An exposed patch of leucine and valine, bordered by arginines and a lysine, poses a mixed chemical problem: a binder has to cover hydrocarbon while accommodating long, flexible, positively charged side chains. The target here, a bacterial DUF2203 family protein, presented such a site, mostly on helices. All structures and effects on binding described below were computed, and none was measured.

Target sequence: MSNVFHINSRRTFSEDDARSLLPVVRRITDQAVRSSSEIQEQLRWVPKEEALYHRLTKQLESIIRTWASKISRLGCGPRGIWLVDFDAGNGWFSWRYGDDDLNFFTSNQISRGVASSAFEELLS

Starting design, a 94-residue minibinder: MRLTMRIRRDYPDPDDGLHAVVDVELDADDDPVDVAVAADEFVADFILLIYFEDRDGKRYLVVVLRDDADEEDFRVLERRLGEFKAAMEEARAQ

The binder met the target mainly through its first helix and fifth strand. Each variant was built on and compared with the template, meaning the best design up to that point. All mutations were in the binder.

The first variant combined D34E, E41D, L48R and E53G. Asp34 had formed a salt bridge with target Arg27, Glu41 had grazed target Gln31 and Lys70, Leu48 had brushed target Arg73, and Glu53 had no lasting contact. Predicted affinity was much lower. The binder shifted, and although Asp40 and Asp41 paired with target Lys70, Glu34 lost the bridge. Arg48 only skimmed target His6 and Arg73, and Gly53 stayed clear. Extra positive charge near a basic surface and a flexible glycine within a strand may both have hurt.

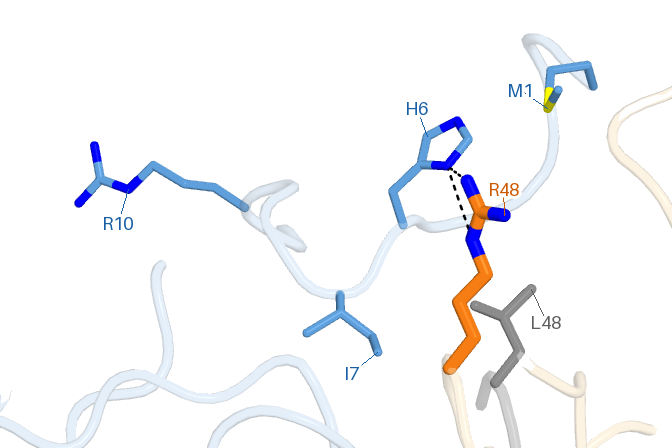
L48R near target Met1, His6, Ile7 and Arg10, with the old side chain gray, the new one orange and target residues blue. Dashes in these pictures mark polar contacts in a single prediction; the text follows the consensus of the predictions, so the two can differ.

L48E and I50L altered the strand, where Leu48 had lightly touched target Arg73, and Ile50 had made a backbone-to-backbone hydrogen bond with that arginine while resting on target Leu74. The pair was predicted to boost binding and became the template. Leu50 kept both interactions and Glu48 remained marginal, so the contacts did not explain the gain. An acid may have suited the positive surroundings, or leucine may have fitted better.

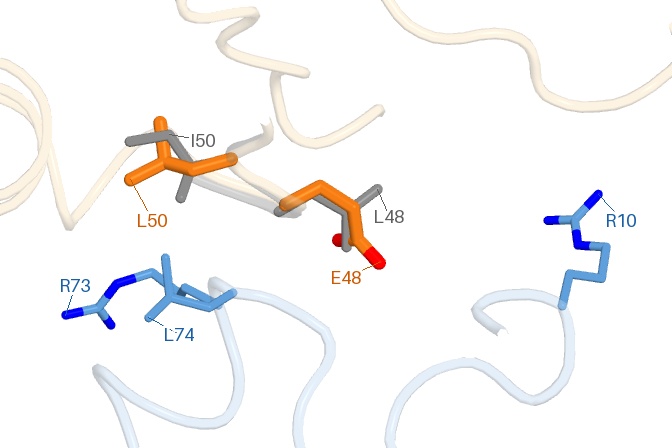
I50L and L48E beside target Arg10, Arg73 and Leu74.

D34Y replaced the acid paired with target Arg27, and L49D replaced a leucine at the fringe of target Arg73, Leu74 and Gly75. Together they were predicted to diminish binding sharply. No reliable arrangement of the complex emerged, leaving the new contacts unknown. Plausible costs were the missing salt bridge and an aspartate, a poor strand former, beside the backbone hydrogen bond.

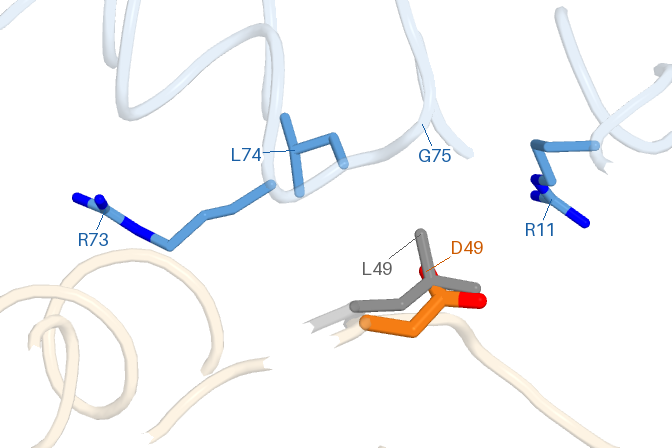
L49D overlaid on the template's pose, with target Arg11, Arg73, Leu74 and Gly75.

Next came V33S, A36R, E41D and L49I. Val33 had nestled against target Pro23, Val24 and Arg27, and Ala36 against target Val24, while Glu41 and Leu49 made only glancing contacts. Predicted affinity fell far below the template's, and the binder could not be placed with confidence. Serine probably weakened the hydrophobic cover over target Val24, and arginine may have crowded it.

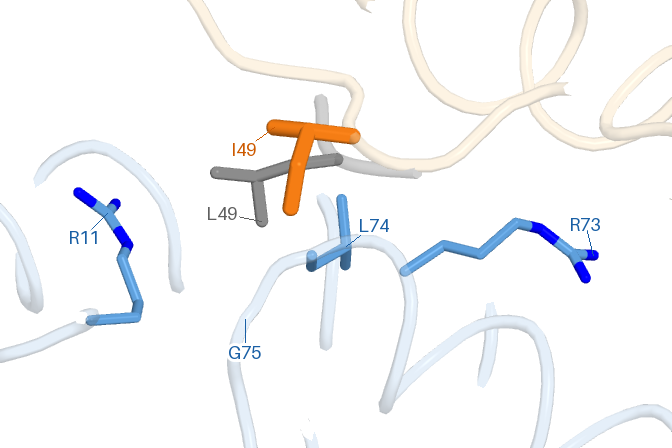
L49I superimposed on the template's pose, near target Arg11, Arg73, Leu74 and Gly75.

Another variant carried D23L, E41D, Y51F and V64K. Asp23 and Val64 had no consistent target partner, Glu41 had just reached target Gln31 and Lys70, and Tyr51 had grazed target Arg11. Predicted affinity was higher, and all four mutations joined the template. Asp41 formed a salt bridge with target Lys70, and Glu48 gained one with target Arg10. Phe51 remained peripheral, and Leu23 and Lys64 stayed off the target. The added charge pairs offered a likely explanation, although no mutation was isolated and E41D had also appeared in two poorer variants.

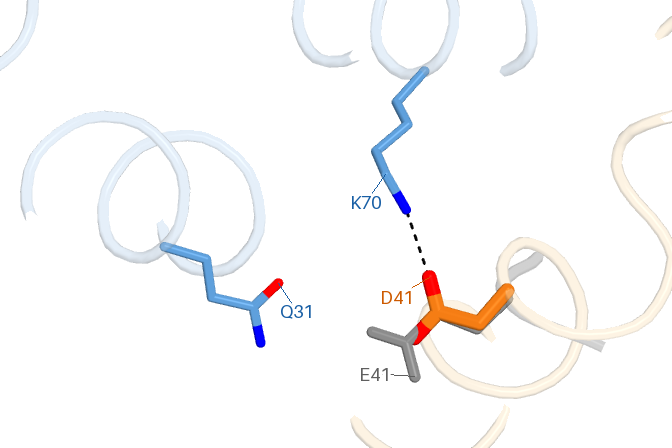
E41D with target Gln31 and Lys70.

V33T, D34S, E48Q and R66V changed four contacts at once: Val33 on target Pro23, Val24 and Arg27, Asp34 with target Arg27, Glu48 with target Arg10, and Arg66 against target Met1. Predicted affinity was about the same, so the template was kept. In a shifted pose, Thr33 preserved the packing and Ser34 hydrogen-bonded to target Arg27, which gained a salt bridge from binder Asp31. Gln48 and Val66 lost the former partners. Threonine's valine-like shape and the substitute acid may have kept the balance.

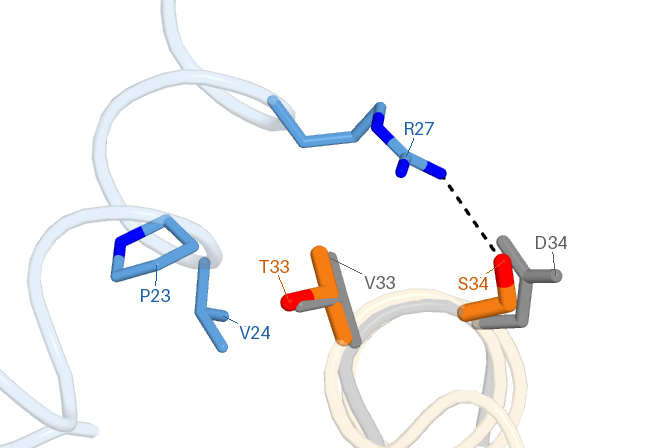
V33T and D34S against target Pro23, Val24 and Arg27.

V33F enlarged the side chain lying on target Pro23, Val24 and Arg27, while E48D shortened the acid bridged to target Arg10. This variant was predicted to diminish binding. Both new residues kept the same partners and binder Asp31 paired with target Arg27, but binder Val37 no longer lay against that arginine. The bulky ring may have disturbed neighbouring packing, though the shorter acid could have contributed.

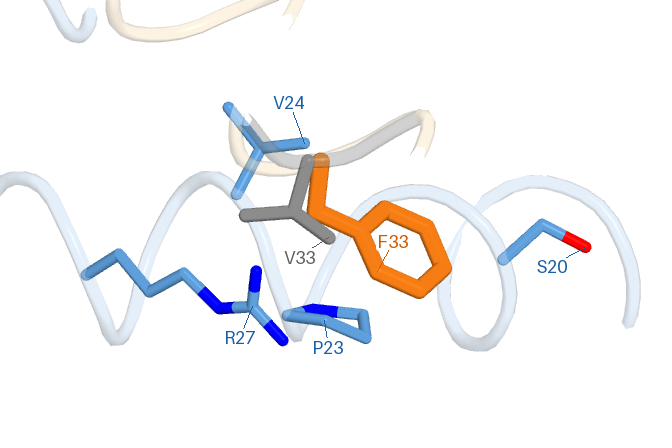
V33F among target Ser20, Pro23, Val24 and Arg27.

D40S, I47Q, L49F and D68K were tried together. Asp40 had bridged target Lys70 and Arg73, Ile47 had leaned on target Arg73, Leu49 had skirted target Ser72 through Gly75, and Asp68 had brushed target Met1. The result was a much lower predicted affinity. Ser40 and Lys68 made no stable contact, Gln47 lay against target Arg73 and hydrogen-bonded to its backbone, and Phe49 reached target Ser9 and Arg11. The binder moved, losing Glu48's salt bridge, Leu50's backbone hydrogen bond and Phe52's contact with target Leu21. The new interactions apparently could not repay those losses.

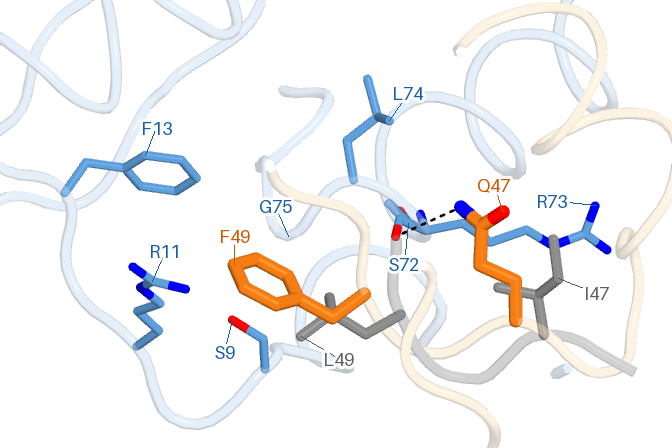
L49F and I47Q with target Ser9, Arg11, Phe13 and Ser72 through Gly75.

A44S changed an alanine just within reach of target Arg73, and F52W a ring seated on target Leu21 and Val24. Predicted affinity came out lower. Ser44 remained marginal, Trp52 added target Ser20 to the existing contacts, and binder Leu49 settled against target Leu74. These contacts gave no clear reason for the decline; the larger indole perhaps fitted less well, or serine weakened the helix.

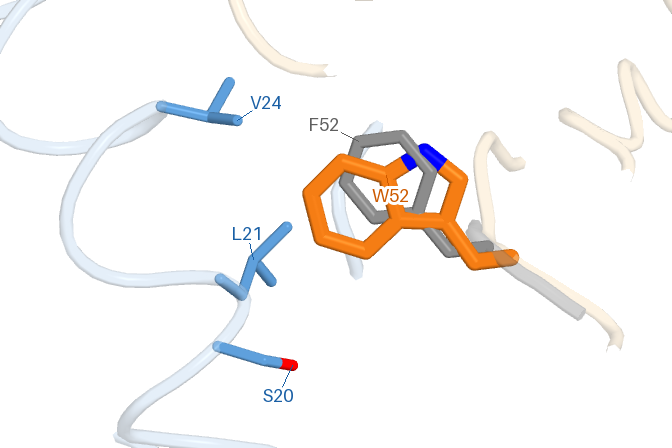
F52W over target Ser20, Leu21 and Val24.

F51H and D68Y replaced residues that had lightly touched target Arg11 and Met1, respectively. Predicted binding was essentially unchanged, and neither mutation was retained. His51 still grazed target Arg11, Tyr68 had no steady partner, and binder Leu49 gained packing with target Leu74. Both mutated positions seemed to contribute little.

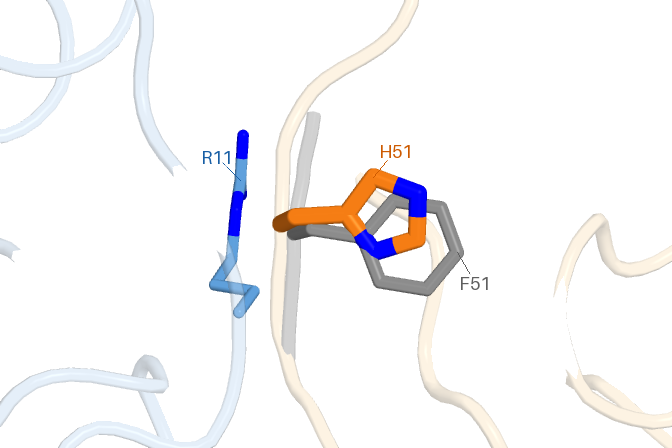
F51H next to target Arg11.

D40W and E48W put tryptophans in place of the acid paired with target Lys70 and Arg73 and the acid paired with target Arg10. They were predicted to diminish binding greatly. Trp40 lay on target Ile28 and Lys70, and Trp48 on target Ile7 and Asn8, but the displaced binder also lost Asp41's salt bridge and Phe52's contact with target Leu21. Aromatic bulk appeared to be a poor substitute for charge pairing here.

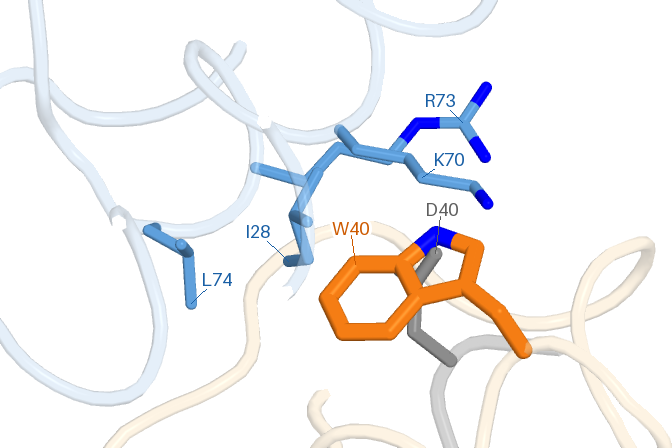
D40W beside target Ile28, Lys70, Arg73 and Leu74.

The following variant held D34E, V37Y, I47Q and R66F. Asp34 and Val37 had engaged target Arg27 through charge and packing, respectively, while Ile47 had rested on target Arg73 and Arg66 on target Met1. Its predicted affinity was far lower, with no trustworthy model of the complex. A longer acid and a large ring may have crowded target Arg27, though the loop mutations could also have mattered.

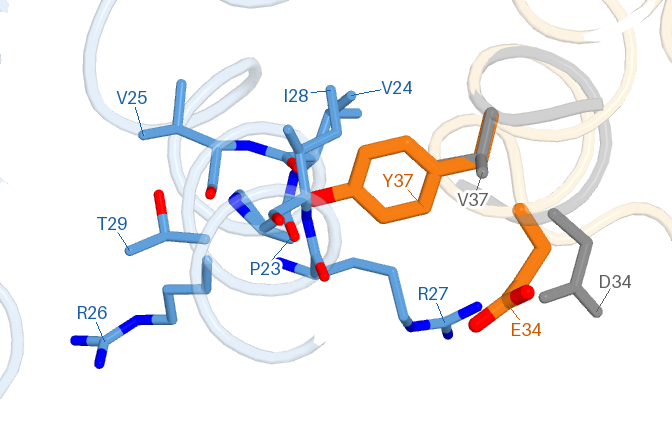
V37Y and D34E laid onto the template's pose, along target Pro23 through Thr29.

L50Q and F52Y altered the leucine that lay on target Leu74 and bonded to the backbone of target Arg73, and the phenylalanine covering target Leu21 and Val24. Predicted affinity dropped steeply, and the binding geometry became uncertain. Both mutations brought polar groups to a hydrophobic patch, where they would probably shed water without finding replacement hydrogen bonds.

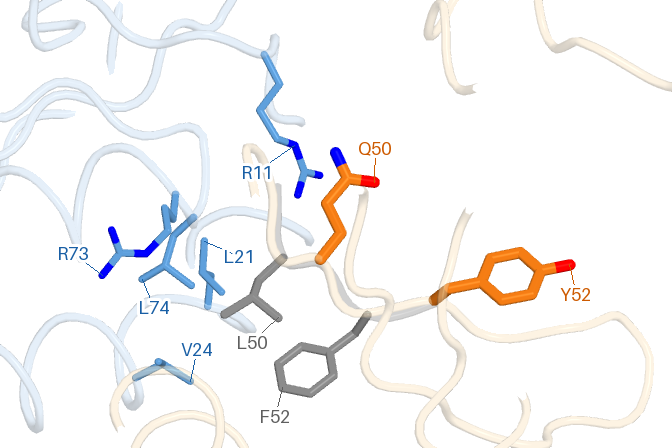
F52Y and L50Q overlaid on the template's pose, with target Arg11, Leu21, Val24, Arg73 and Leu74.

E48I and L49Q reversed the polarity of two strand neighbours. Glu48 had held target Arg10 by a salt bridge and a backbone hydrogen bond, whereas Leu49 had only bordered target Ser72 through Gly75. The swap was predicted to diminish binding substantially. The binder repositioned, with Ile48 skimming target Asn8, Ser9 and Arg73 and Gln49 lying against target Arg11. Since the earlier Gln48 variant had tolerated losing the bridge, the change at position 49 or isoleucine's nonpolar, branched side chain probably added to the cost.

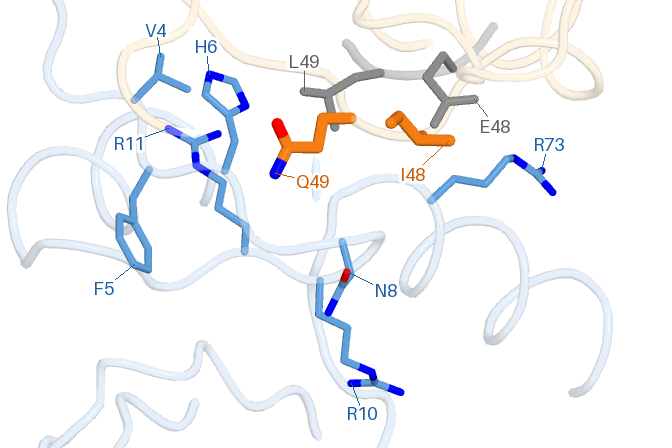
L49Q and E48I near target His6, Asn8, Arg10, Arg11 and Arg73.

V33L, D40E, A44I and I47R each lengthened a side chain. Val33 had sat on target Pro23, Val24 and Arg27, and Asp40 had bridged target Lys70 and Arg73; Ala44 had grazed the latter and Ile47 had pressed against it. Predicted affinity was much lower, and no dependable placement was found. Crowding along the helix and repulsion between binder Arg47 and target Arg73 were both possible causes.

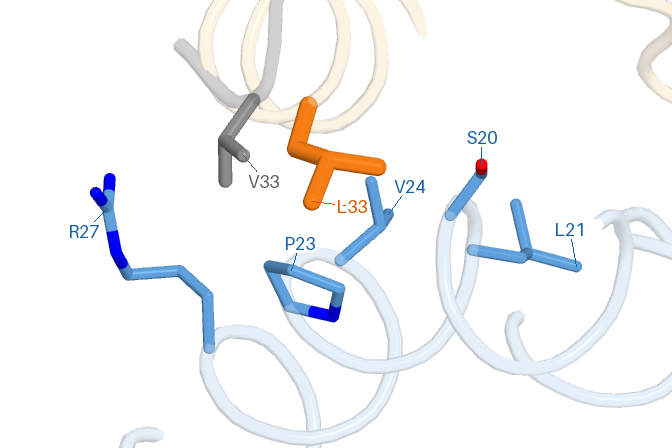
V33L superimposed on the template's pose, with target Ser20, Leu21, Pro23, Val24 and Arg27.

A further variant combined E48D, F51Y, R66M and D68Y. Glu48 had paired with target Arg10, Phe51 had brushed target Arg11, and Arg66 and, more faintly, Asp68 had touched target Met1. Predicted affinity held roughly level, and the template stayed. Asp48 kept both the salt bridge and the backbone hydrogen bond, Tyr51 remained peripheral, and binder Leu49 came to rest on target Arg11. Met66 and Tyr68 had no lasting partners, suggesting that contact with target Met1 was dispensable.

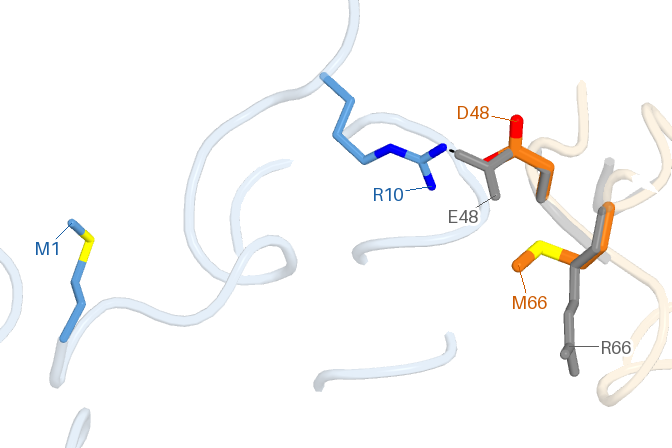
E48D and R66M with target Met1 and Arg10.

D31K, I47K, E48R and L49A came as a group. Asp31 had hovered by target Arg27, Ile47 had lain on target Arg73, Glu48 had bridged target Arg10, and Leu49 had edged target Ser72 through Gly75. These mutations were predicted to diminish binding severely, and the binder's position was unresolved. Three new positive charges near target arginines made repulsion a likely reason.

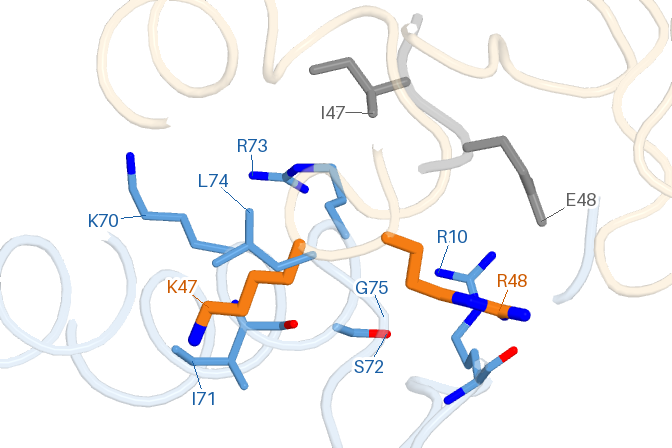
E48R and I47K laid onto the template's pose, beside target Arg10 and Lys70 through Gly75.

D34L and D41N replaced the acids paired with target Arg27 and Lys70, and came with I47V and D68S, at positions that had rested on target Arg73 and grazed target Met1. Predicted affinity was far lower. Leu34 scarcely reached its arginine, Asn41 hydrogen-bonded to the lysine, Val47 kept its packing, and Ser68 had no regular contact. Giving up two salt bridges with no replacement probably accounted for much of the loss.

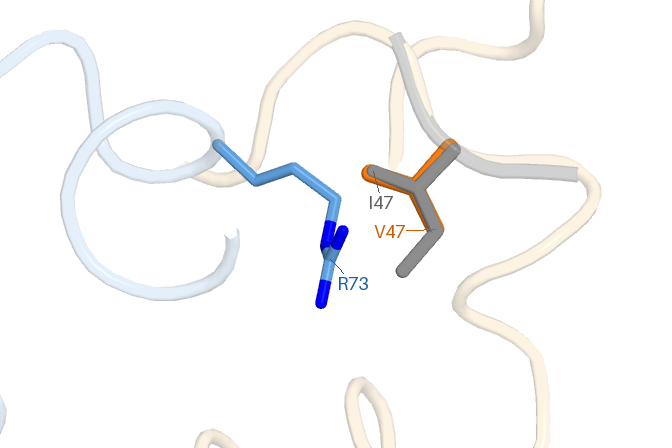
I47V against target Arg73.

V37A, I47M, E48R and L50I changed the residues lying on target Arg27 and Arg73, the acid paired with target Arg10, and the backbone-bonded leucine on target Leu74. The combination was predicted to diminish binding greatly, and it yielded no credible pose. Ile50 had been compatible with the starting interface, so charge reversal at position 48 and reduced packing at 37 seemed likelier causes, although neither was tested alone.

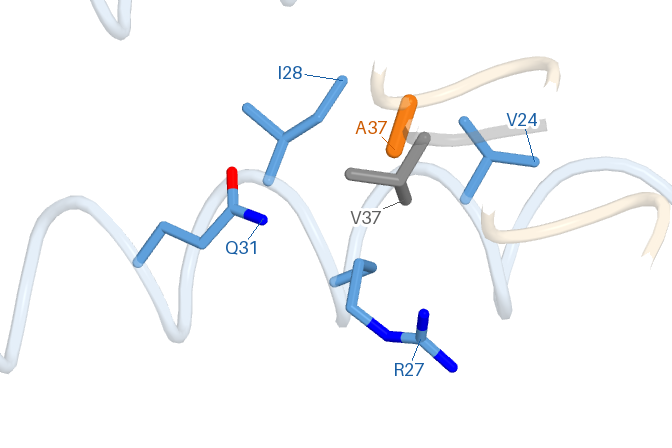
V37A near target Val24, Arg27, Ile28 and Gln31.

The best design overall was the fifth variant, which added D23L, E41D, Y51F and V64K to L48E and I50L. Its predicted affinity was much higher than the starting design's, and its interface was modelled with confidence.

Final sequence: MRLTMRIRRDYPDPDDGLHAVVLVELDADDDPVDVAVAADDFVADFIELLFFEDRDGKRYLVVKLRDDADEEDFRVLERRLGEFKAAMEEARAQ

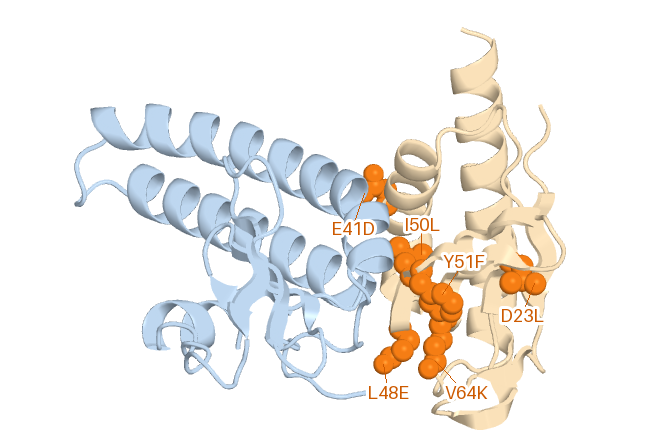
The whole final complex, with the target pale blue, the binder pale orange and side chains that differ from the start as orange spheres.

The predictions favored a compact hydrophobic centre bordered by acids. On the binder's helix, that meant small side chains, Val33, Ala36 and Val37, over target Pro23, Val24 and Arg27, with threonine tolerated at 33 in one combination. Binder Ile47 lay along target Arg73, Leu50 bonded to that arginine's backbone and covered target Leu74, and Phe52 covered target Leu21 and Val24. Around them, the favored binder acids were Asp34 for target Arg27, Asp40 for target Lys70 and Arg73, Asp41 for target Lys70, and glutamate or aspartate at 48 for target Arg10. Small or neutral polar replacements at 34 and 48 passed once, when another acid took over a bridge, and positions 51, 66 and 68 appeared permissive.

Because every variant carried several mutations, these preferences remained inferences. Taken together, the predictions argued against positive charge at binder positions 47 and 48, larger side chains on the helix's contact face, polar groups at 49, 50 and 52, and removing salt bridges without supplying others.